# Tuning a nanobody against a nitrogen fixation protein

The target is a nitrogen fixation protein from Pseudomonadota, or possibly one domain of it. The site addressed by the nanobody combines strands, helices and neighbouring loops.

Target sequence: MKIGVTSQNLRTITGHASKARSFLMYEWTAEQAVQSVEPLELSMEMSIHAWDKRGDHPLLALDYLITGPCGKSFINQMKQYGVRVRTTDETDPLLAVQQLVAAVVPWAANPVRGA

Starting nanobody: EVQLVESGGGLVQAGGSLGLSCSASGLTISGYVMGWYRQAPGKQREFVARIKDNGRTNYADTVKGRFTISRDNAKNTVYLQMNSLKPEDTAVYYCSSFNAAGLEYWGQGTLVTVSS

Predicted complex (target, then binder):
């Protein structure tokens, strides 16, 4: 399970996800739990807002994207790519990732149909 | 060295079907998003279909209901089944792979020609 966190300063969760270029990156597995991996830095042209949609995009490899507040249009756009956006008031990236995993891992072990 | 090699292209009549495959070497497709793009003469390359490692798929609106992407991680291969083919589906079809780290690879393409 691959999780991104919008983070302009690479320390806290930030907003403006469609224009964001910097993301903290995490992987969850049953064997190793949550692991931090190399952060993603996008060029200016590769923010979701600026992306021309003619090629591949690294954010499309995510299962979840955690962000500060964002618009419903961004959430719906990312859902079409199979990326589930979760907004939060939490500022600590690792804590938010651990909370997400706790909420969704039981769902993965006992699949429930729907969103 | 990473290589993606497409096969299965050819000439087919409108309304017909054709299956493409893409074999990977030098990389294990597990952990990668696999996809198909196409480029017709004089046009820009366009997205056709994408399949994530978890099996979730996306399709261009122009191919929904006619094309099916699938993957076999054990064979290190991704497939595109094309049904109800139209002359506007004529293009070179490219296999792609990418991951969240931004690693991206492309095949050299296979030509599909749909006649009359």
């Amino acid at each position: 399970m691959k999780i991104g966190v919008t983070s302009q300063n690479l320390r806290t969760i930030t907003g403006h996800a469609s224009k964001a270029r910097s993301f903290l990156m995490y992987e969850w597995t049953a064997e190793q739990a949550v692991q931090s991996v190399e952060p993603l830095e996008l060029s200016m042209e590769m923010s979701i807002h600026a992306w021309d949609k003619r090629g591949d995009h690294p954010l499309l490899a995510l299962d979840y994207l955690i962000t500060g507040p964002c618009g419903k249009s961004f959430i719906n756009q990312m859902k079409q790519y199979g990326v589930r956006v979760r907004t939060t008031d939490e500022t600590d990236p690792l804590l938010a990732v651990q909370q997400l995993v706790a909420a969704v891992v039981p769902w993965a072990a006992n699949p429930v149909r729907g969103a | 060295e990473v290589q993606l090699v497409e096969s299965g292209g050819g000439l087919v009549q409108a309304g017909g079907s054709l299956g493409l495959s893409c074999s990977a070497s030098g990389l294990t497709i597990s952990g990668y998003v696999m996809g198909w793009y196409r480029q017709a003469p004089g046009k820009q390359r366009e997205f056709v279909a994408r399949i994530k490692d978890n099996g979730r798929t996306n399709y261009a609106d122009t191919v929904k209901g006619r094309f099916t992407i699938s993957r076999d991680n054990a064979k290190n291969t991704v497939y595109l089944q094309m049904n109800s083919l139209k002359p506007e589906d004529t293009a070179v079809y490219y296999c792609s792979s990418f991951n969240a780290a931004g690693l991206e690879y492309w095949g050299q393409g296979t030509l599909v020609t749909v006649s009359s």

Numbering runs sequentially along each chain and follows no antibody scheme. All structures and binding changes here come from computer prediction, with nothing measured at the bench. Each variant alters the best nanobody so far, called the parent.

## 1. Ser96Pro

What does Ser96Pro do in CDR3? It is predicted to weaken binding greatly. Ser96 hydrogen-bonds to target Asp56, whereas the variant cannot be placed reliably. Proline has no hydroxyl and restricts the backbone, and either could be responsible. The starting design remains the parent.

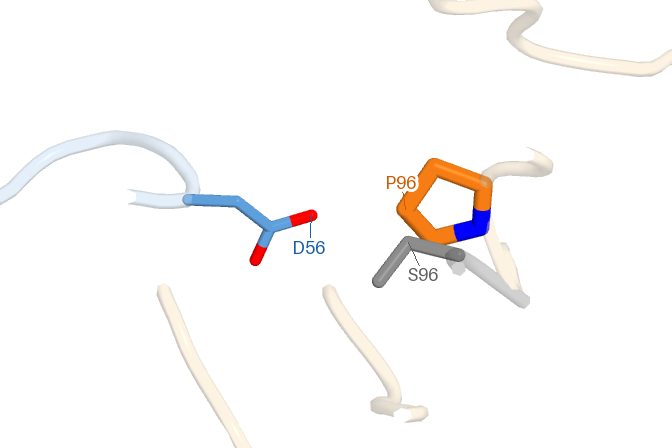
Ser96Pro is laid onto the parent's pose beside target Asp56, with the old side chain gray, the new one orange and the target blue. The close-ups each come from a single predicted structure, whose polar contacts are dashed; the text goes by what most predictions agree on, which may be fewer bonds.

## 2. Arg56Tyr/Phe98Tyr

How do two tyrosines, Arg56Tyr/Phe98Tyr, fare? The variant ranks lower and is dropped. In CDR2, Arg56 hydrogen-bonds to the backbone of target Lys79, while Phe98 in CDR3 lies against target Asp56, His57 and Leu60. The variant's binding geometry is uncertain, and neither substitution can be blamed alone.

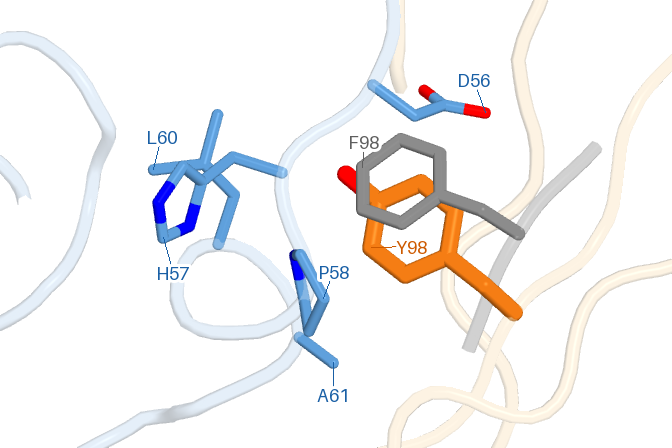
Phe98Tyr is shown with target Asp56, His57, Pro58, Leu60 and Ala61.

## 3. Gly31Tyr

What follows when Gly31Tyr adds a ring to CDR1? The variant comes out far behind in the prediction, so the parent stays. Gly31 only grazes target Lys2, and no dependable arrangement emerges with tyrosine. The loop may need glycine's small size or flexibility.

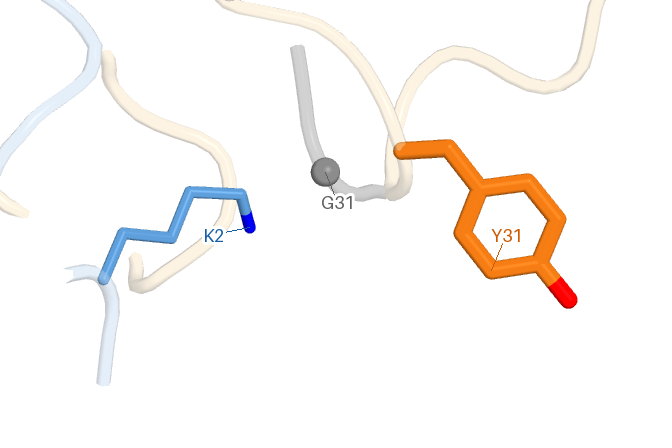
Gly31Tyr appears beside target Lys2.

## 4. Lys52Glu/Arg56Leu

How does CDR2 respond to Lys52Glu/Arg56Leu? This is a much poorer predicted binder and is set aside. Lys52 donates hydrogen bonds to the target backbone at Leu60, Leu62 and Gly82, as Arg56 does at target Lys79. Neither new side chain can do that, which may explain why the variant finds no convincing fit.

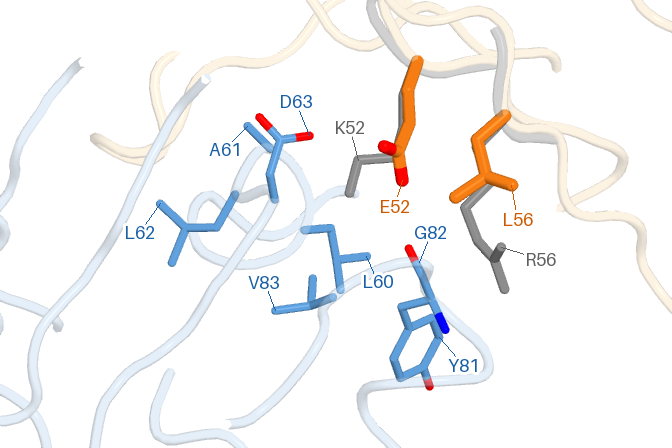
Lys52Glu/Arg56Leu is laid onto the parent's pose near target Leu60 to Asp63 and Tyr81 to Val83.

## 5. Val33Ser

What if Val33Ser makes CDR1 more polar? Predicted binding weakens sharply, and valine is retained. Val33 rests against target Ala61, but with serine the complex is poorly defined. A small hydroxyl-bearing side chain is probably a poor partner for alanine's methyl group.

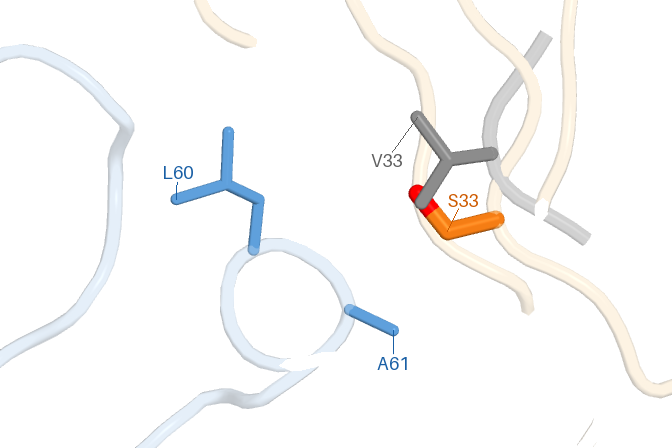
Val33Ser is drawn with target Leu60 and Ala61.

## 6. Ala100Met/Ala101Arg

What comes of lengthening two CDR3 side chains with Ala100Met/Ala101Arg? The variant ranks far higher and becomes the parent. Ala100 merely skims the target, whereas Met100 settles against target Lys2, Met25 and Leu62. Ala101 has no lasting contact, and Arg101 just brushes target Leu40. Framework residues Gln44 and Arg45 also gain contacts with target Arg54.

Flexible, nonpolar methionine plausibly fills space that alanine leaves open, although the paired change leaves the credit unassigned.

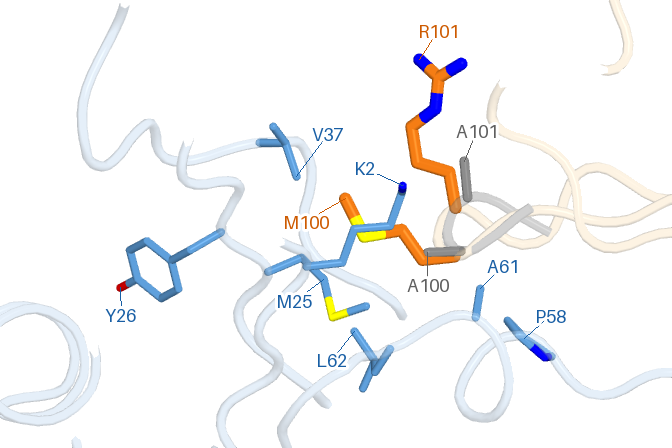
Ala100Met/Ala101Arg is shown among target residues including Lys2, Met25 and Leu62.

## 7. Asp53Glu/Phe98Ala

Where does Asp53Glu/Phe98Ala land? It is expected to be a much weaker binder and is discarded. In CDR2, Glu53 preserves aspartate's salt bridge to target Lys2. Ala98, however, reaches only target Asp56, where phenylalanine also covers His57, Pro58, Leu60 and Ala61. The nanobody's Tyr37 and Ser96 each lose a hydrogen bond to target Asp56 too. Removing the ring is the likelier cause, though it is not tested alone.

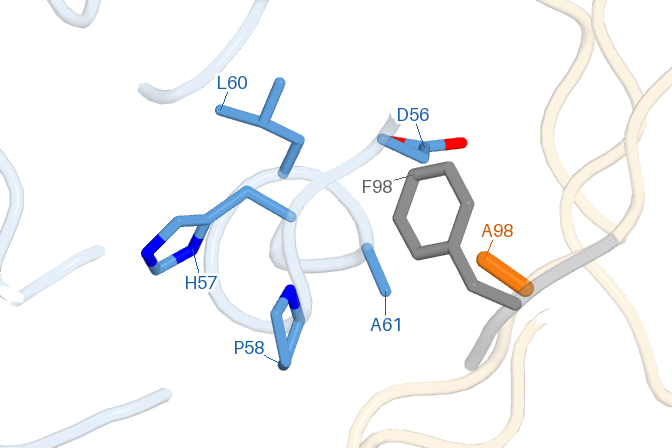
Phe98Ala appears with target Asp56, His57, Pro58, Leu60 and Ala61.

## 8. Asn54Ser

What is the effect of Asn54Ser in CDR2? The variant ranks about level, and the parent stays. Asn54 hydrogen-bonds to target Asp63, which the shorter serine scarcely reaches. Framework Gln44 and Arg45 also lose contacts with target Arg54, suggesting that these interactions contribute little.

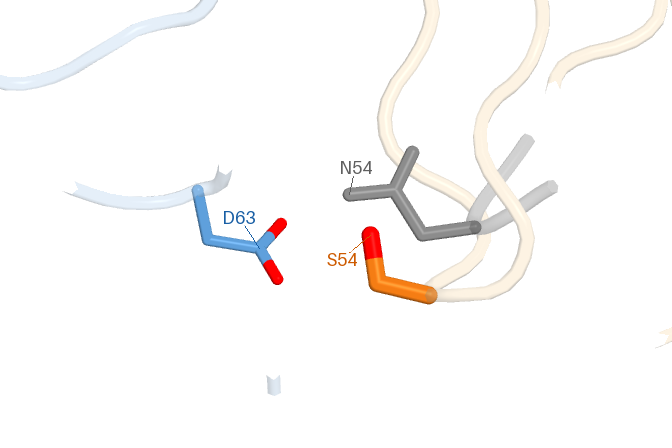
Asn54Ser is drawn beside target Asp63.

## 9. Gly102Thr

How does CDR3 take Gly102Thr? The variant comes out behind in the prediction and is not kept. Gly102 lightly meets target Leu40 and Pro58, while threonine holds no consistent contact. Met100 loses touch with target Leu62, and Gln44 loses its hydrogen bond to target Arg54. A branched side chain here may shift the loop.

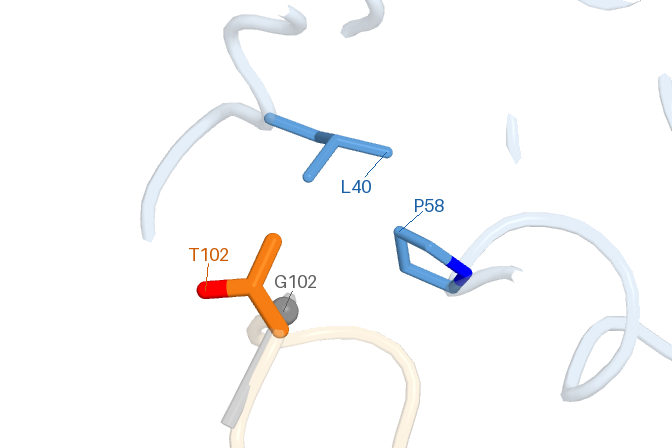
Gly102Thr is shown near target Leu40 and Pro58.

## 10. Asn58Ile

What if Asn58Ile makes CDR2 less polar? The substitution is predicted to strengthen binding and is carried forward. In the parent, Asn58 makes only glancing contact with target Gln80 and Tyr81. Isoleucine sits against Tyr81, whose aromatic ring probably suits a hydrocarbon neighbour better than an amide.

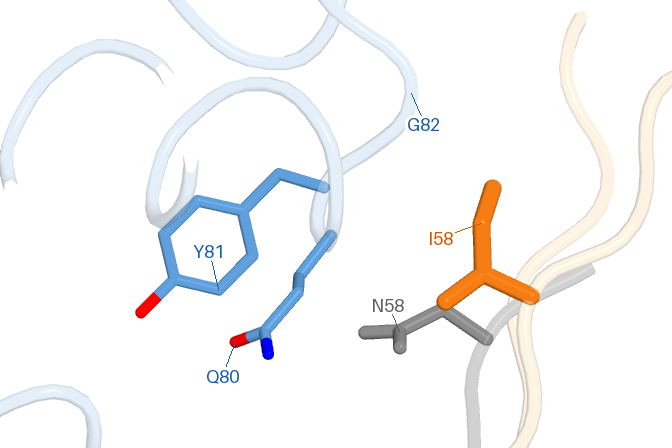
Asn58Ile appears with target Gln80, Tyr81 and Gly82.

## 11. Ile58Met

How does Ile58Met compare at the same position? Predicted binding is essentially unchanged, so isoleucine stays. Methionine also leans on target Tyr81, suggesting that nonpolar contact matters more than exact shape. Gln44 and Arg45 again give up contacts with target Arg54 at no evident cost.

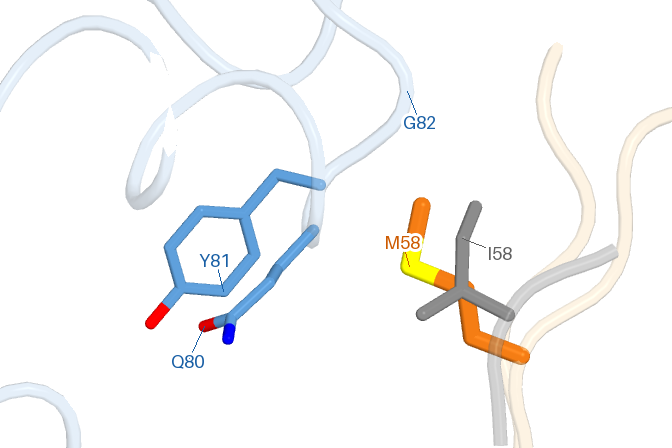
Ile58Met is drawn with target Gln80, Tyr81 and Gly82.

## 12. Val33Lys/Glu104Thr

What happens when Val33Lys/Glu104Thr changes charges in CDR1 and CDR3? The variant ranks far lower and is dropped. In the parent, Val33 meets target Ala61 and Glu104 lies near target Asp56. The variant has no trustworthy placement. Given the result with Val33Ser, a long, charged lysine at this nonpolar contact is the main suspect, but threonine's share is unknown.

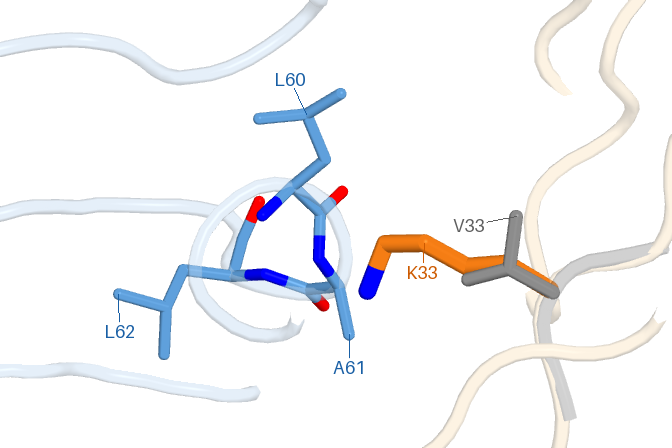
Val33Lys is laid onto the parent's pose beside target Leu60, Ala61 and Leu62.

## 13. Lys52Ile

What does Lys52Ile do in CDR2? It gives a far poorer predicted binder, so lysine remains. Isoleucine cannot reproduce lysine's hydrogen bonds to the backbone of target Leu60, Leu62 and Gly82, and the prediction settles on no clear complex. Together with the earlier glutamate variant, this suggests that those carbonyls need a positively charged donor.

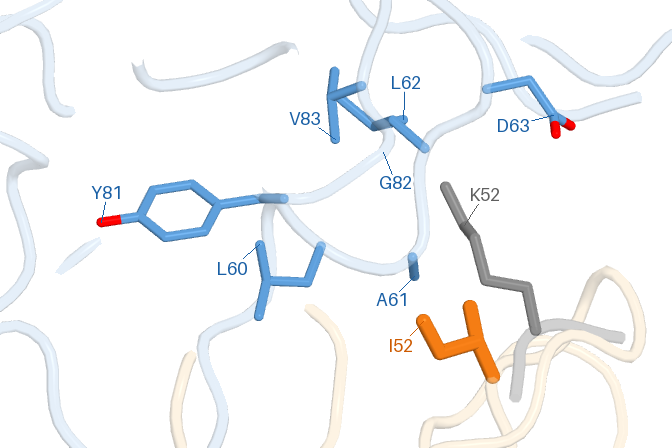
Lys52Ile is shown with target Leu60 to Asp63 and Tyr81 to Val83.

## 14. Glu104Ser

How does Glu104Ser fare in CDR3? It comes out ahead in the prediction and becomes the parent. Glu104 holds a negative charge near target Asp56, which is also negative. Serine makes no persistent target contact, so relief of repulsion is the likely benefit. Framework Tyr37 also gains contact with target Arg54. Any similar relief from Glu104Thr may have been masked by Val33Lys.

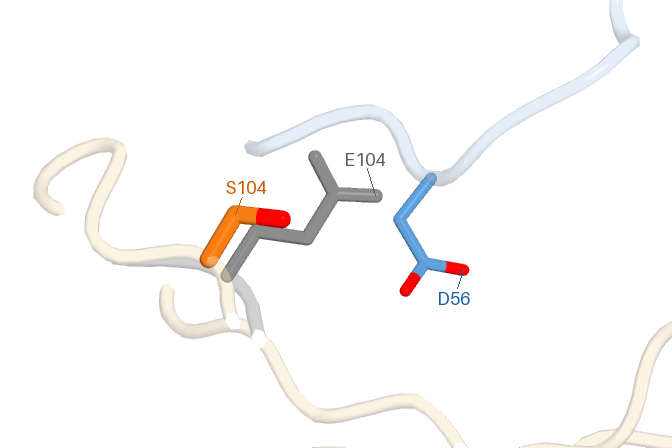
Glu104Ser appears near target Asp56.

## 15. Ser97Asp

What about Ser97Asp in the same loop? The variant is expected to bind much more weakly and is set aside. Ser97 is in marginal contact with target Asp56, and with aspartate the nanobody's position becomes uncertain. Bringing two carboxylates together probably creates repulsion, though loop distortion is also possible.

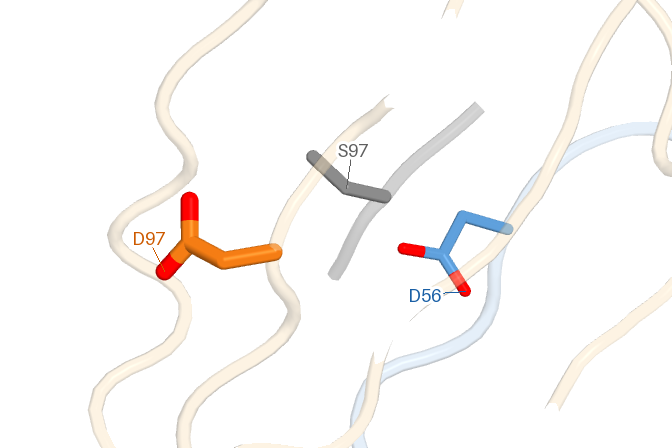
Ser97Asp is drawn beside target Asp56.

## 16. Asn99Asp/Arg101Pro

Where does the CDR3 pair Asn99Asp/Arg101Pro rank? It ranks far lower, leaving the parent in place. Asn99 skims target Pro58 and Ala61, while aspartate keeps no regular contact. Arg101, which in this parent forms a salt bridge with target Glu38, gives way to a proline that only brushes target Leu40 and Pro58.

The nanobody's Arg50 also loses its salt bridge to target Asp56, and new contacts from Gly31, Ile58 and Ser104 do not compensate. Lost charge pairing, an added acid and a stiffer loop could all contribute.

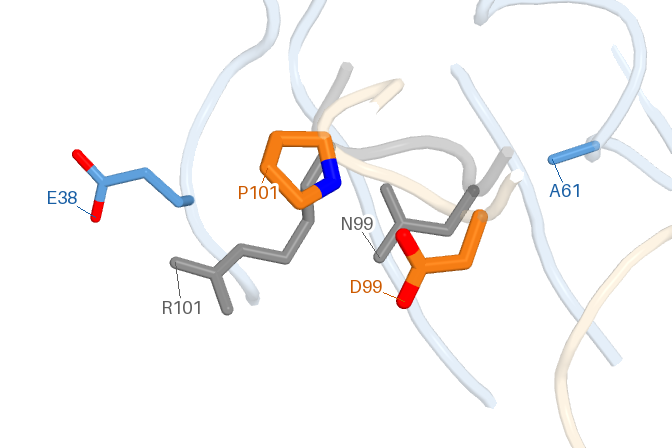
Asn99Asp/Arg101Pro is shown with target Glu38 and Ala61.

## What this target wants from a binder

The best design is variant 14, carrying Asn58Ile/Ala100Met/Ala101Arg/Glu104Ser. It ranks far higher than the start, and its interface is predicted with confidence.

Final nanobody: EVQLVESGGGLVQAGGSLGLSCSASGLTISGYVMGWYRQAPGKQREFVARIKDNGRTIYADTVKGRFTISRDNAKNTVYLQMNSLKPEDTAVYYCSSFNMRGLSYWGQGTLVTVSS

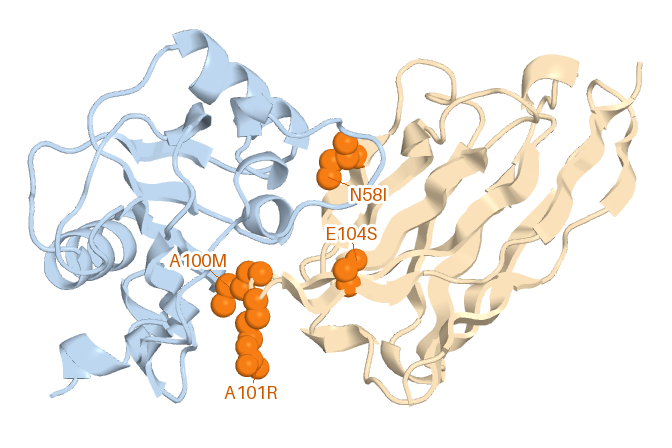
The final complex shows the target in pale blue and the nanobody in pale orange, with side chains that differ from the start as orange spheres.

The predictions favor hydrogen-bond donors and positive charge around target Asp56, supplied by the nanobody's Tyr37, Ser96 and Arg50. They also favor Lys52 facing the target's backbone carbonyls. Further salt bridges join Asp53 to target Lys2 and Arg101 to target Glu38, though their separate value is untested.

For packing, they favor compact, nonpolar Val33 against target Ala61, the Phe98 ring across the target's Asp56 to Ala61 stretch, and isoleucine or methionine at position 58 against target Tyr81. Met100, introduced together with Arg101, extends nonpolar contact to target Met25 and Leu62.

The predictions argue against acids at nanobody positions 97 and 104, polar replacements for Val33, removal of Lys52's amine, proline at position 96, and bulky replacements for Gly31 or Gly102.